# Minibinder design against the nucleoid occlusion factor SlmA

The binder covered a largely helical surface of SlmA, where nonpolar side chains lay among arginines and other polar residues. In the starting design, a 64-residue minibinder, the third helix ran along this surface and the first helix lay beside it. All structures and outcomes here were computed, and none was confirmed by experiment.

Target sequence: MTKPNRKQEILGTLAAMLETSHGQRITTARLAADLGVSEAALYRHFPSKARMFEGLIEFTEDTLLSRINQIIEVEKDVSVRCQMILKVVLTFIERNPGISRVLSGDALLGEHERLRARVKGLFDKIEASLKQTLREHGMRAGFHQQMDEAAFANLLLSYVEGKLGQFVRSEFKTAPTAHFDQHWHWLAGPLA

Starting binder: MYKELFKELAKEIGEGPESEEFKKAFKEFEEEVKKNPNSSKIFAFNKLLKIILDVKLKQRKKKK

Predicted starting complex, target first:
Amino acid sequence: MTKPNRKQEILGTLAAMLETSHGQRITTARLAADLGVSEAALYRHFPSKARMFEGLIEFTEDTLLSRINQIIEVEKDVSVRCQMILKVVLTFIERNPGISRVLSGDALLGEHERLRARVKGLFDKIEASLKQTLREHGMRAGFHQQMDEAAFANLLLSYVEGKLGQFVRSEFKTAPTAHFDQHWHWLAGPLA
Amino acid sequence: MYKELFKELAKEIGEGPESEEFKKAFKEFEEEVKKNPNSSKIFAFNKLLKIILDVKLKQRKKKK
Repeated sequence: MTKPNRKQEILGTLAAMLETSHGQRITTARLAADLGVSEAALYRHFPSKARMFEGLIEFTEDTLLSRINQIIEVEKDVSVRCQMILKVVLTFIERNPGISRVLSGDALLGEHERLRARVKGLFDKIEASLKQTLREHGMRAGFHQQMDEAAFANLLLSYVEGKLGQFVRSEFKTAPTAHFDQHWHWLAGPLA
Repeated sequence: MYKELFKELAKEIGEGPESEEFKKAFKEFEEEVKKNPNSSKIFAFNKLLKIILDVKLKQRKKKK
């Protein structure tokens, strides 16, 4: 008999509150009320609000890196691999607006400083995965292989972060996946 | 509830929601959710994403 993980319920409720709070800070009192539990019950699972935010960041990290690793393991065409990785990340952002407020930093104003570093760590790992994939392709490409790999991985991540910013600033109206097929067509030139 | 999300994800990542592989995978997901009905939206999304990507990648492998 499997029961819902209480930590998962807390994180799910936090994400839902972030999606609908329109810039207001989340309080543990409000989170407890929405869950129908005491604040003490929350603190048995997460000793602080900062640890709850870290839980969302860790969930995002585990989700995205697992999907990225899955793509890398199966898809051998580096261009298709990068395209799928970007689409998965953009789709995650689009379908998780509350978490996207955390990833953009919008929800971190007034929260513990270390949370920005945790988000940076997540994006650094995504960029590293892209760079490593491009390094495999560049071993065949010649002239531009090493300098283009780091610069191109950074460009791909910058595209994702730009879309994230547009999505959050537009109050979730400007879809991160908008125009992706055409944008990828333009971005993929170095992989041709 | 999850049927609309599935259709949207299949369009965004997969081959579209009408393929038999996606329909079969979605049925298996629905049975799993029925057994664990208290999952939050974000965790259900993670599972749907994995399922859709699994089907997409298997289809890519077969076309080789």

Each variant was built on and compared with the parent sequence, the best design up to that point. Mutated positions always belong to the binder.

Variant 1. Asparagine 46 to leucine, in the third helix, scored far below the parent sequence. Asn46 had lain against the target's Phe59 and Thr63 and hydrogen-bonded to its Arg67, whereas the variant could not be placed reliably. Leucine is similar in size but lacks the amide, suggesting that this spot needed a polar group.

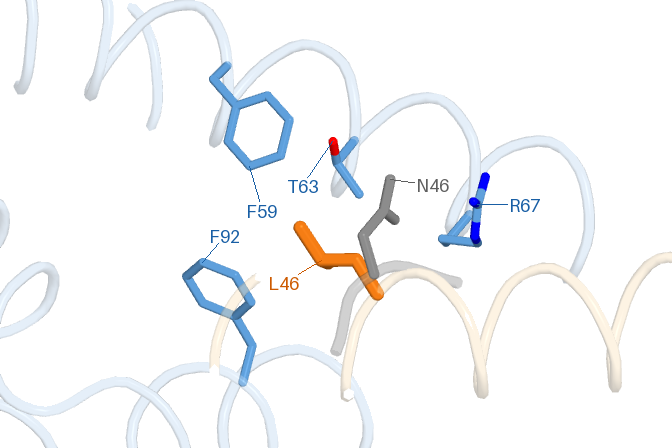
Asparagine 46 to leucine near Phe59, Thr63 and Arg67, with the old side chain gray, the new one orange and target residues blue. Dashes in these pictures mark polar contacts in a single prediction; only those that persist from model to model count as bonds in the text.

Variant 2. Lysine 50 to leucine, with lysine 64 to asparagine, was predicted to diminish binding sharply. Lys50 had rested against the target's Arg67, while the terminal Lys64 only grazed its Lys76. No dependable binding arrangement emerged, and the two effects could not be separated.

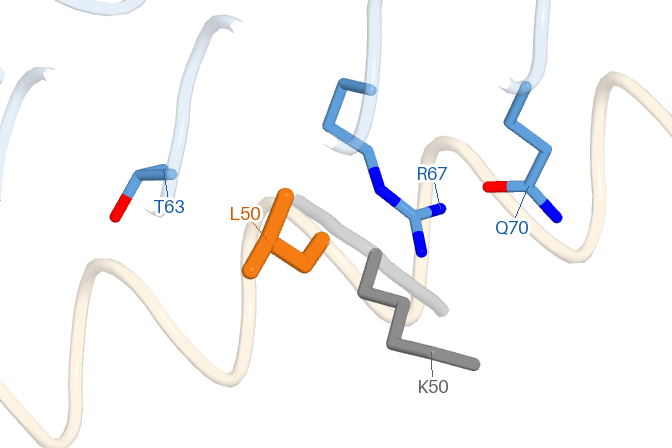
Lysine 50 to leucine, with the target's Thr63, Arg67 and Gln70.

Variant 3. Lysine 64 to glutamine was superior by the score. Glutamine packed against the target's Lys76 and hydrogen-bonded to the backbone of Val74 and Lys76. A neutral amide probably suited this lysine-bearing loop better than another positive charge. Elsewhere, the binder's Lys41 gained a salt bridge to the target's Glu19. This variant became the parent sequence.

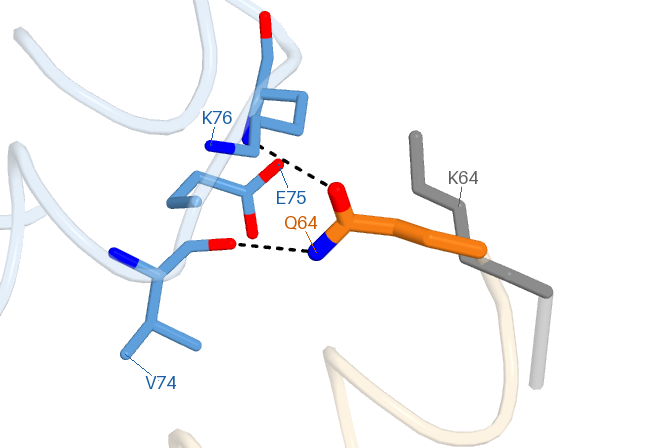
Lysine 64 to glutamine beside the target's Val74, Glu75 and Lys76.

Variant 4. Asparagine 36 to phenylalanine, with leucine 57 to valine, scored well below the parent sequence. In the loop, Phe36 touched the target's Met1, Lys3 and Pro4 but gave up a hydrogen bond to the Thr2 backbone. Leu57 had reached the target's Gln70, Ile71, Val74 and Met84; the shorter valine kept only Val74. The binder's Glu12 also lost its salt bridge to the target's Arg95. Any of these losses may have contributed.

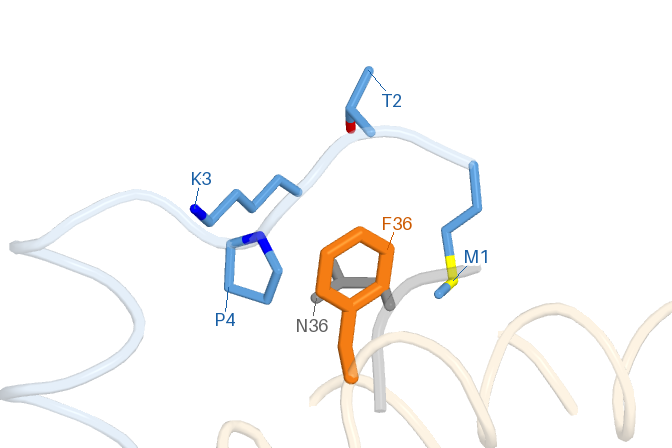
Asparagine 36 to phenylalanine, with the target's Met1 through Pro4.

Variant 5. Lysine 11 to glutamate left the score essentially unchanged. Neither side chain made lasting contact with SlmA from this first-helix position, which probably explains why reversing the charge was tolerated. The mutation was not kept.

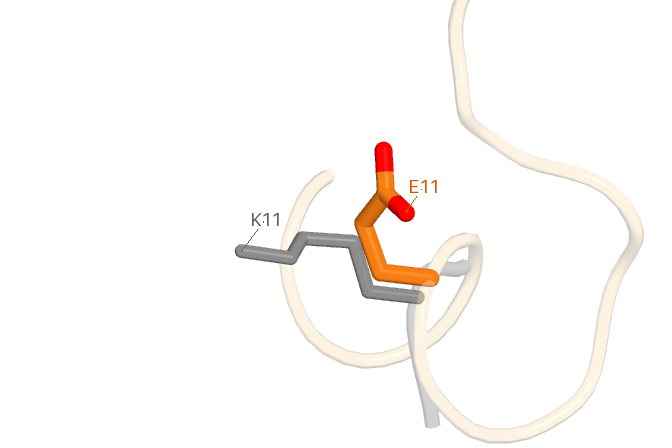
Lysine 11 to glutamate, with no target residue near enough to draw.

Variant 6. Isoleucine 42 to alanine, with aspartate 54 to glutamate, was markedly inferior by the score. Ile42 had filled a nonpolar patch formed by the target's Gly12, Ala15, Phe59 and Ile99, of which alanine reached only Phe59. The longer Glu54 lost aspartate's hydrogen bond to the target's Gln70. Both third-helix mutations thus removed an interaction, and either could have mattered.

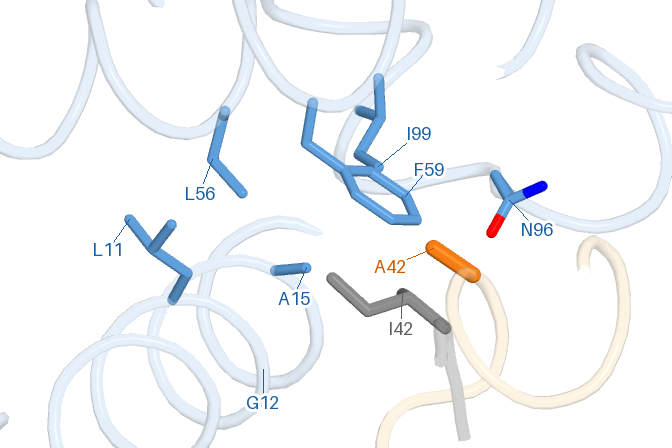
Isoleucine 42 to alanine among the target's Gly12, Ala15, Phe59 and Ile99.

Variant 7. Phenylalanine 43 to asparagine, with lysine 50 to tyrosine, was predicted to diminish binding greatly. The aromatic ring of Phe43 had lain on the target's Gln8 and Phe59, and Lys50 on its Arg67. The variant's position on SlmA was uncertain. Losing the ring, crowding Arg67 with tyrosine, or both might have been responsible.

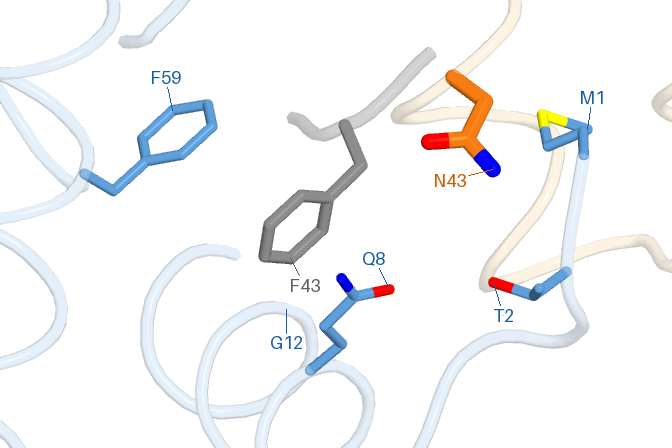
Phenylalanine 43 to asparagine, overlaid on the parent sequence's pose, near the target's Gln8 and Phe59.

Variant 8. Glutamate 8 to leucine, with arginine 60 to phenylalanine, scored far below the parent sequence. Glu8 had formed a salt bridge with the target's Arg95, and Arg60 another with its Glu75. Neither nonpolar replacement can pair with a charge, which plausibly explains why no convincing complex was found.

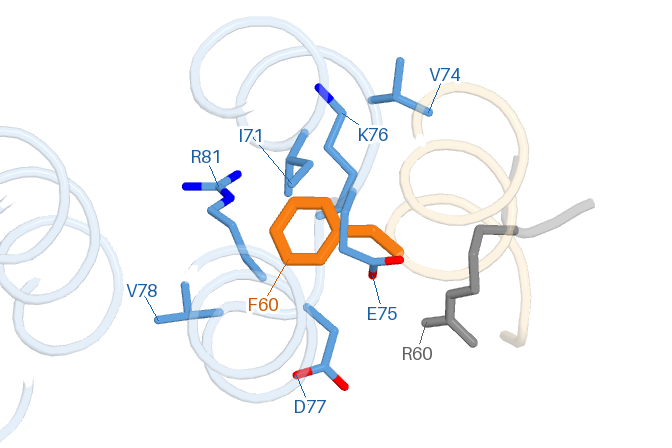
Arginine 60 to phenylalanine, overlaid on the parent sequence's pose, near the target's Val74, Glu75 and Lys76.

Variant 9. Phenylalanine 43 to tyrosine scored about level with the parent sequence and was not adopted. Tyrosine kept the contacts with the target's Gln8 and Phe59, so the site seemed to accept either ring, with no evident benefit from the hydroxyl.

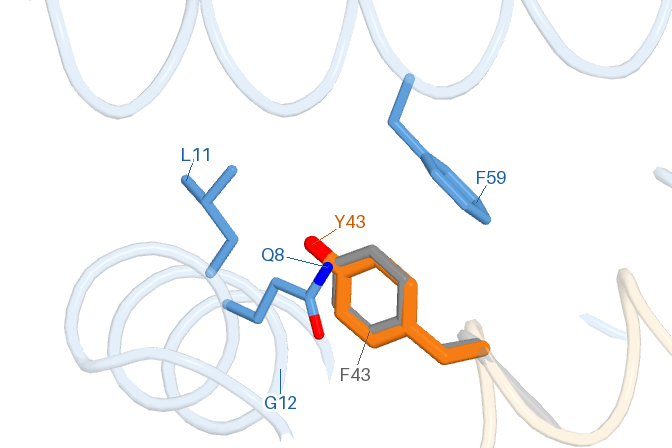
Phenylalanine 43 to tyrosine, with the target's Gln8, Leu11, Gly12 and Phe59.

Variant 10. Lysine 35 to glutamate made no appreciable difference to predicted binding and was dropped. This second-helix position had no consistent partner on SlmA with either charge.

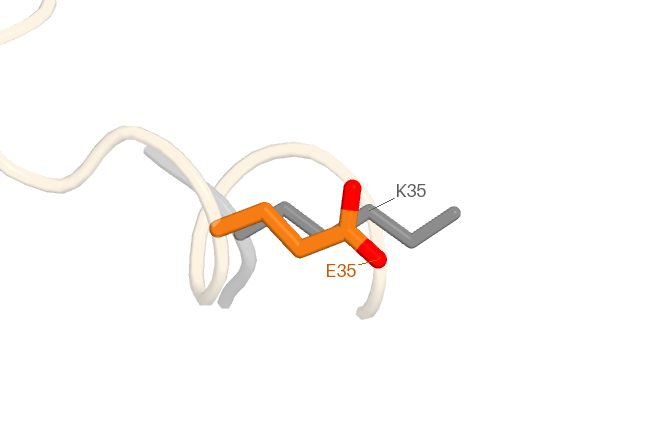
Lysine 35 to glutamate, with no target residue within drawing range.

Variant 11. Leucine 9 to isoleucine, with serine 39 to threonine, was predicted to boost binding. In the first helix, Leu9 had packed against the target's Arg95, whereas Ile9 merely brushed its Thr91. The loop residue Thr39 lightly touched the target's Met1 as well as Pro4. The binder's Ile13 gained contact with the target's Val88, perhaps through a small shift of the helix, but the contacts did not clearly explain the gain. Both mutations entered the parent sequence, and neither could be credited alone.

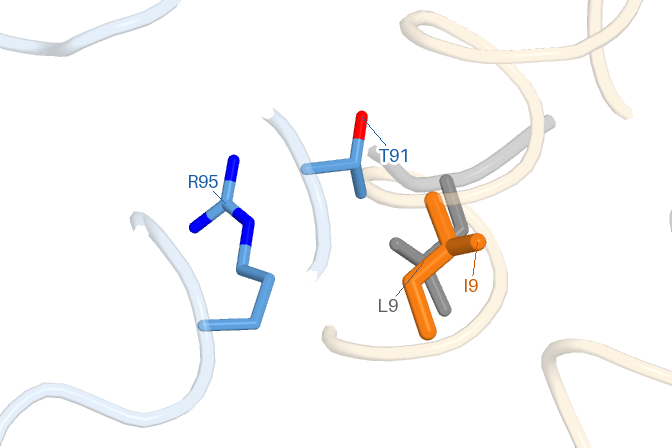
Leucine 9 to isoleucine near the target's Thr91 and Arg95.

Variant 12. Glutamate 8 to valine, with aspartate 54 to phenylalanine, was far inferior by the score. Val8 still touched the target's Arg95 but could not form the salt bridge, and Phe54 only skimmed its Gln70, without a hydrogen bond. Nonpolar contact apparently could not replace this pair of polar interactions.

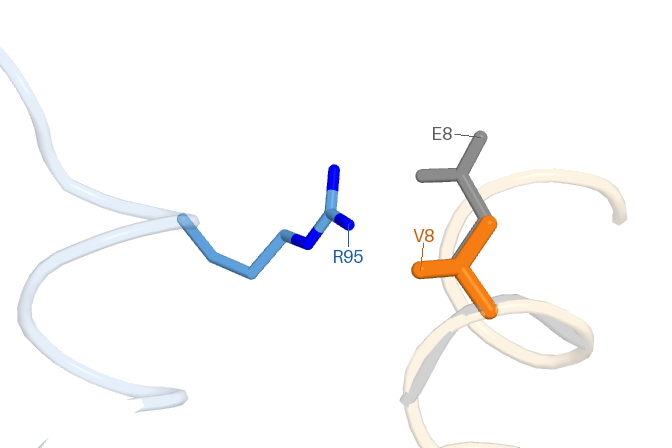
Glutamate 8 to valine beside the target's Arg95.

Variant 13. Isoleucine 42 to valine scored below the parent sequence. With one carbon fewer, the side chain kept the target's Phe59 but lost Gly12, Ala15 and Ile99, and the binder's neighboring Lys41 lost its salt bridge to Glu19. This single mutation suggested that the patch needed isoleucine's full reach, consistent with variant 6.

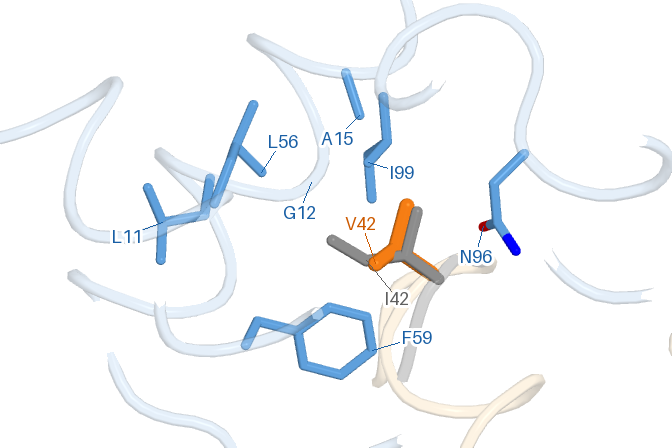
Isoleucine 42 to valine among the target's Gly12, Ala15, Phe59 and Ile99.

Variant 14. Glutamate 32 to methionine was about equal by the score and was set aside. From the second helix, Glu32 had touched the target's Met1, while methionine found no stable partner. That contact with the end of the target chain appeared dispensable.

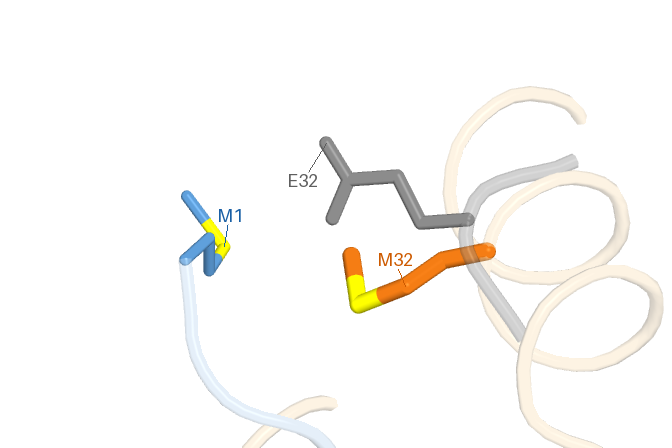
Glutamate 32 to methionine near the target's Met1.

Variant 15. Asparagine 36 to histidine scored much like the parent sequence and was not retained. Histidine lay more closely against the target's Lys3 and Pro4 than asparagine had, but extra contact with this possibly flexible tail seemed to count for little.

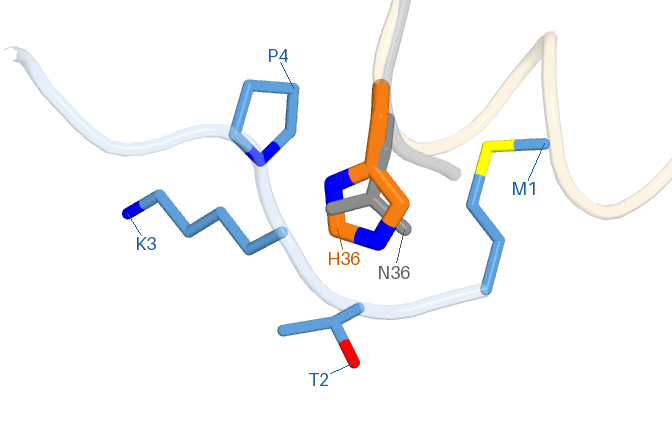
Asparagine 36 to histidine, with the target's Met1 through Pro4.

Variant 16. Leucine 53 to alanine was predicted to diminish binding severely. From the middle of the third helix, Leu53 had packed against the target's Arg67 and Ile71, and the variant had no reliable placement. A methyl group probably left too much empty space at the center of the interface.

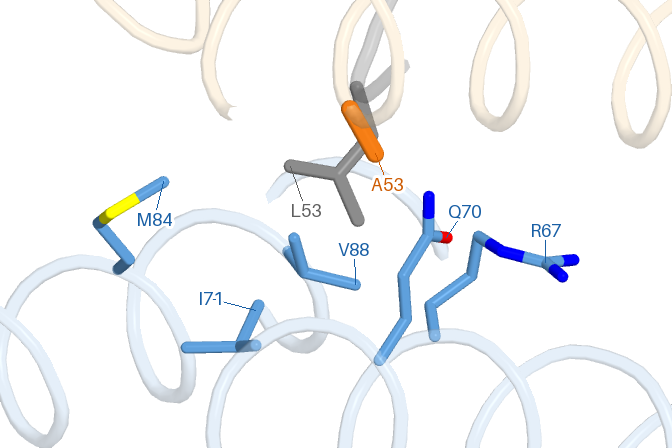
Leucine 53 to alanine, overlaid on the parent sequence's pose, near the target's Arg67, Gln70 and Ile71.

The best design was variant 11, which carried lysine 64 to glutamine, leucine 9 to isoleucine and serine 39 to threonine. It scored far above the starting design, and its interface was predicted with confidence.

Final binder: MYKELFKEIAKEIGEGPESEEFKKAFKEFEEEVKKNPNTSKIFAFNKLLKIILDVKLKQRKKKQ

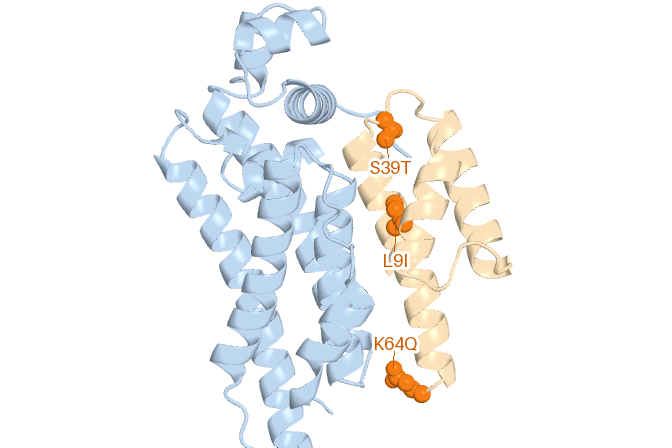
The final complex, with SlmA pale blue, the binder pale orange and the side chains that differ from the start as orange spheres.

The predictions favored a binder whose third helix carried the interface. Single mutations supported isoleucine at 42 for the patch around the target's Phe59, a leucine-sized side chain at 53 against Ile71, and asparagine at 46 near Thr63 and Arg67. Either phenylalanine or tyrosine served at 43, and a neutral amide was favored at 64 beside the target's Lys76.

Less certain, because they were mutated only in pairs, were the binder's Lys50 and Leu57 and its polar links: Glu8 to Arg95, Asp54 to Gln70 and Arg60 to Glu75. The predictions favored keeping these, along with Ile9 and Thr39 together, and were indifferent to the charge reversals at 11 and 35. They argued against shrinking the nonpolar anchors and against replacing hydrogen-bonding or salt-bridging interface residues with nonpolar ones.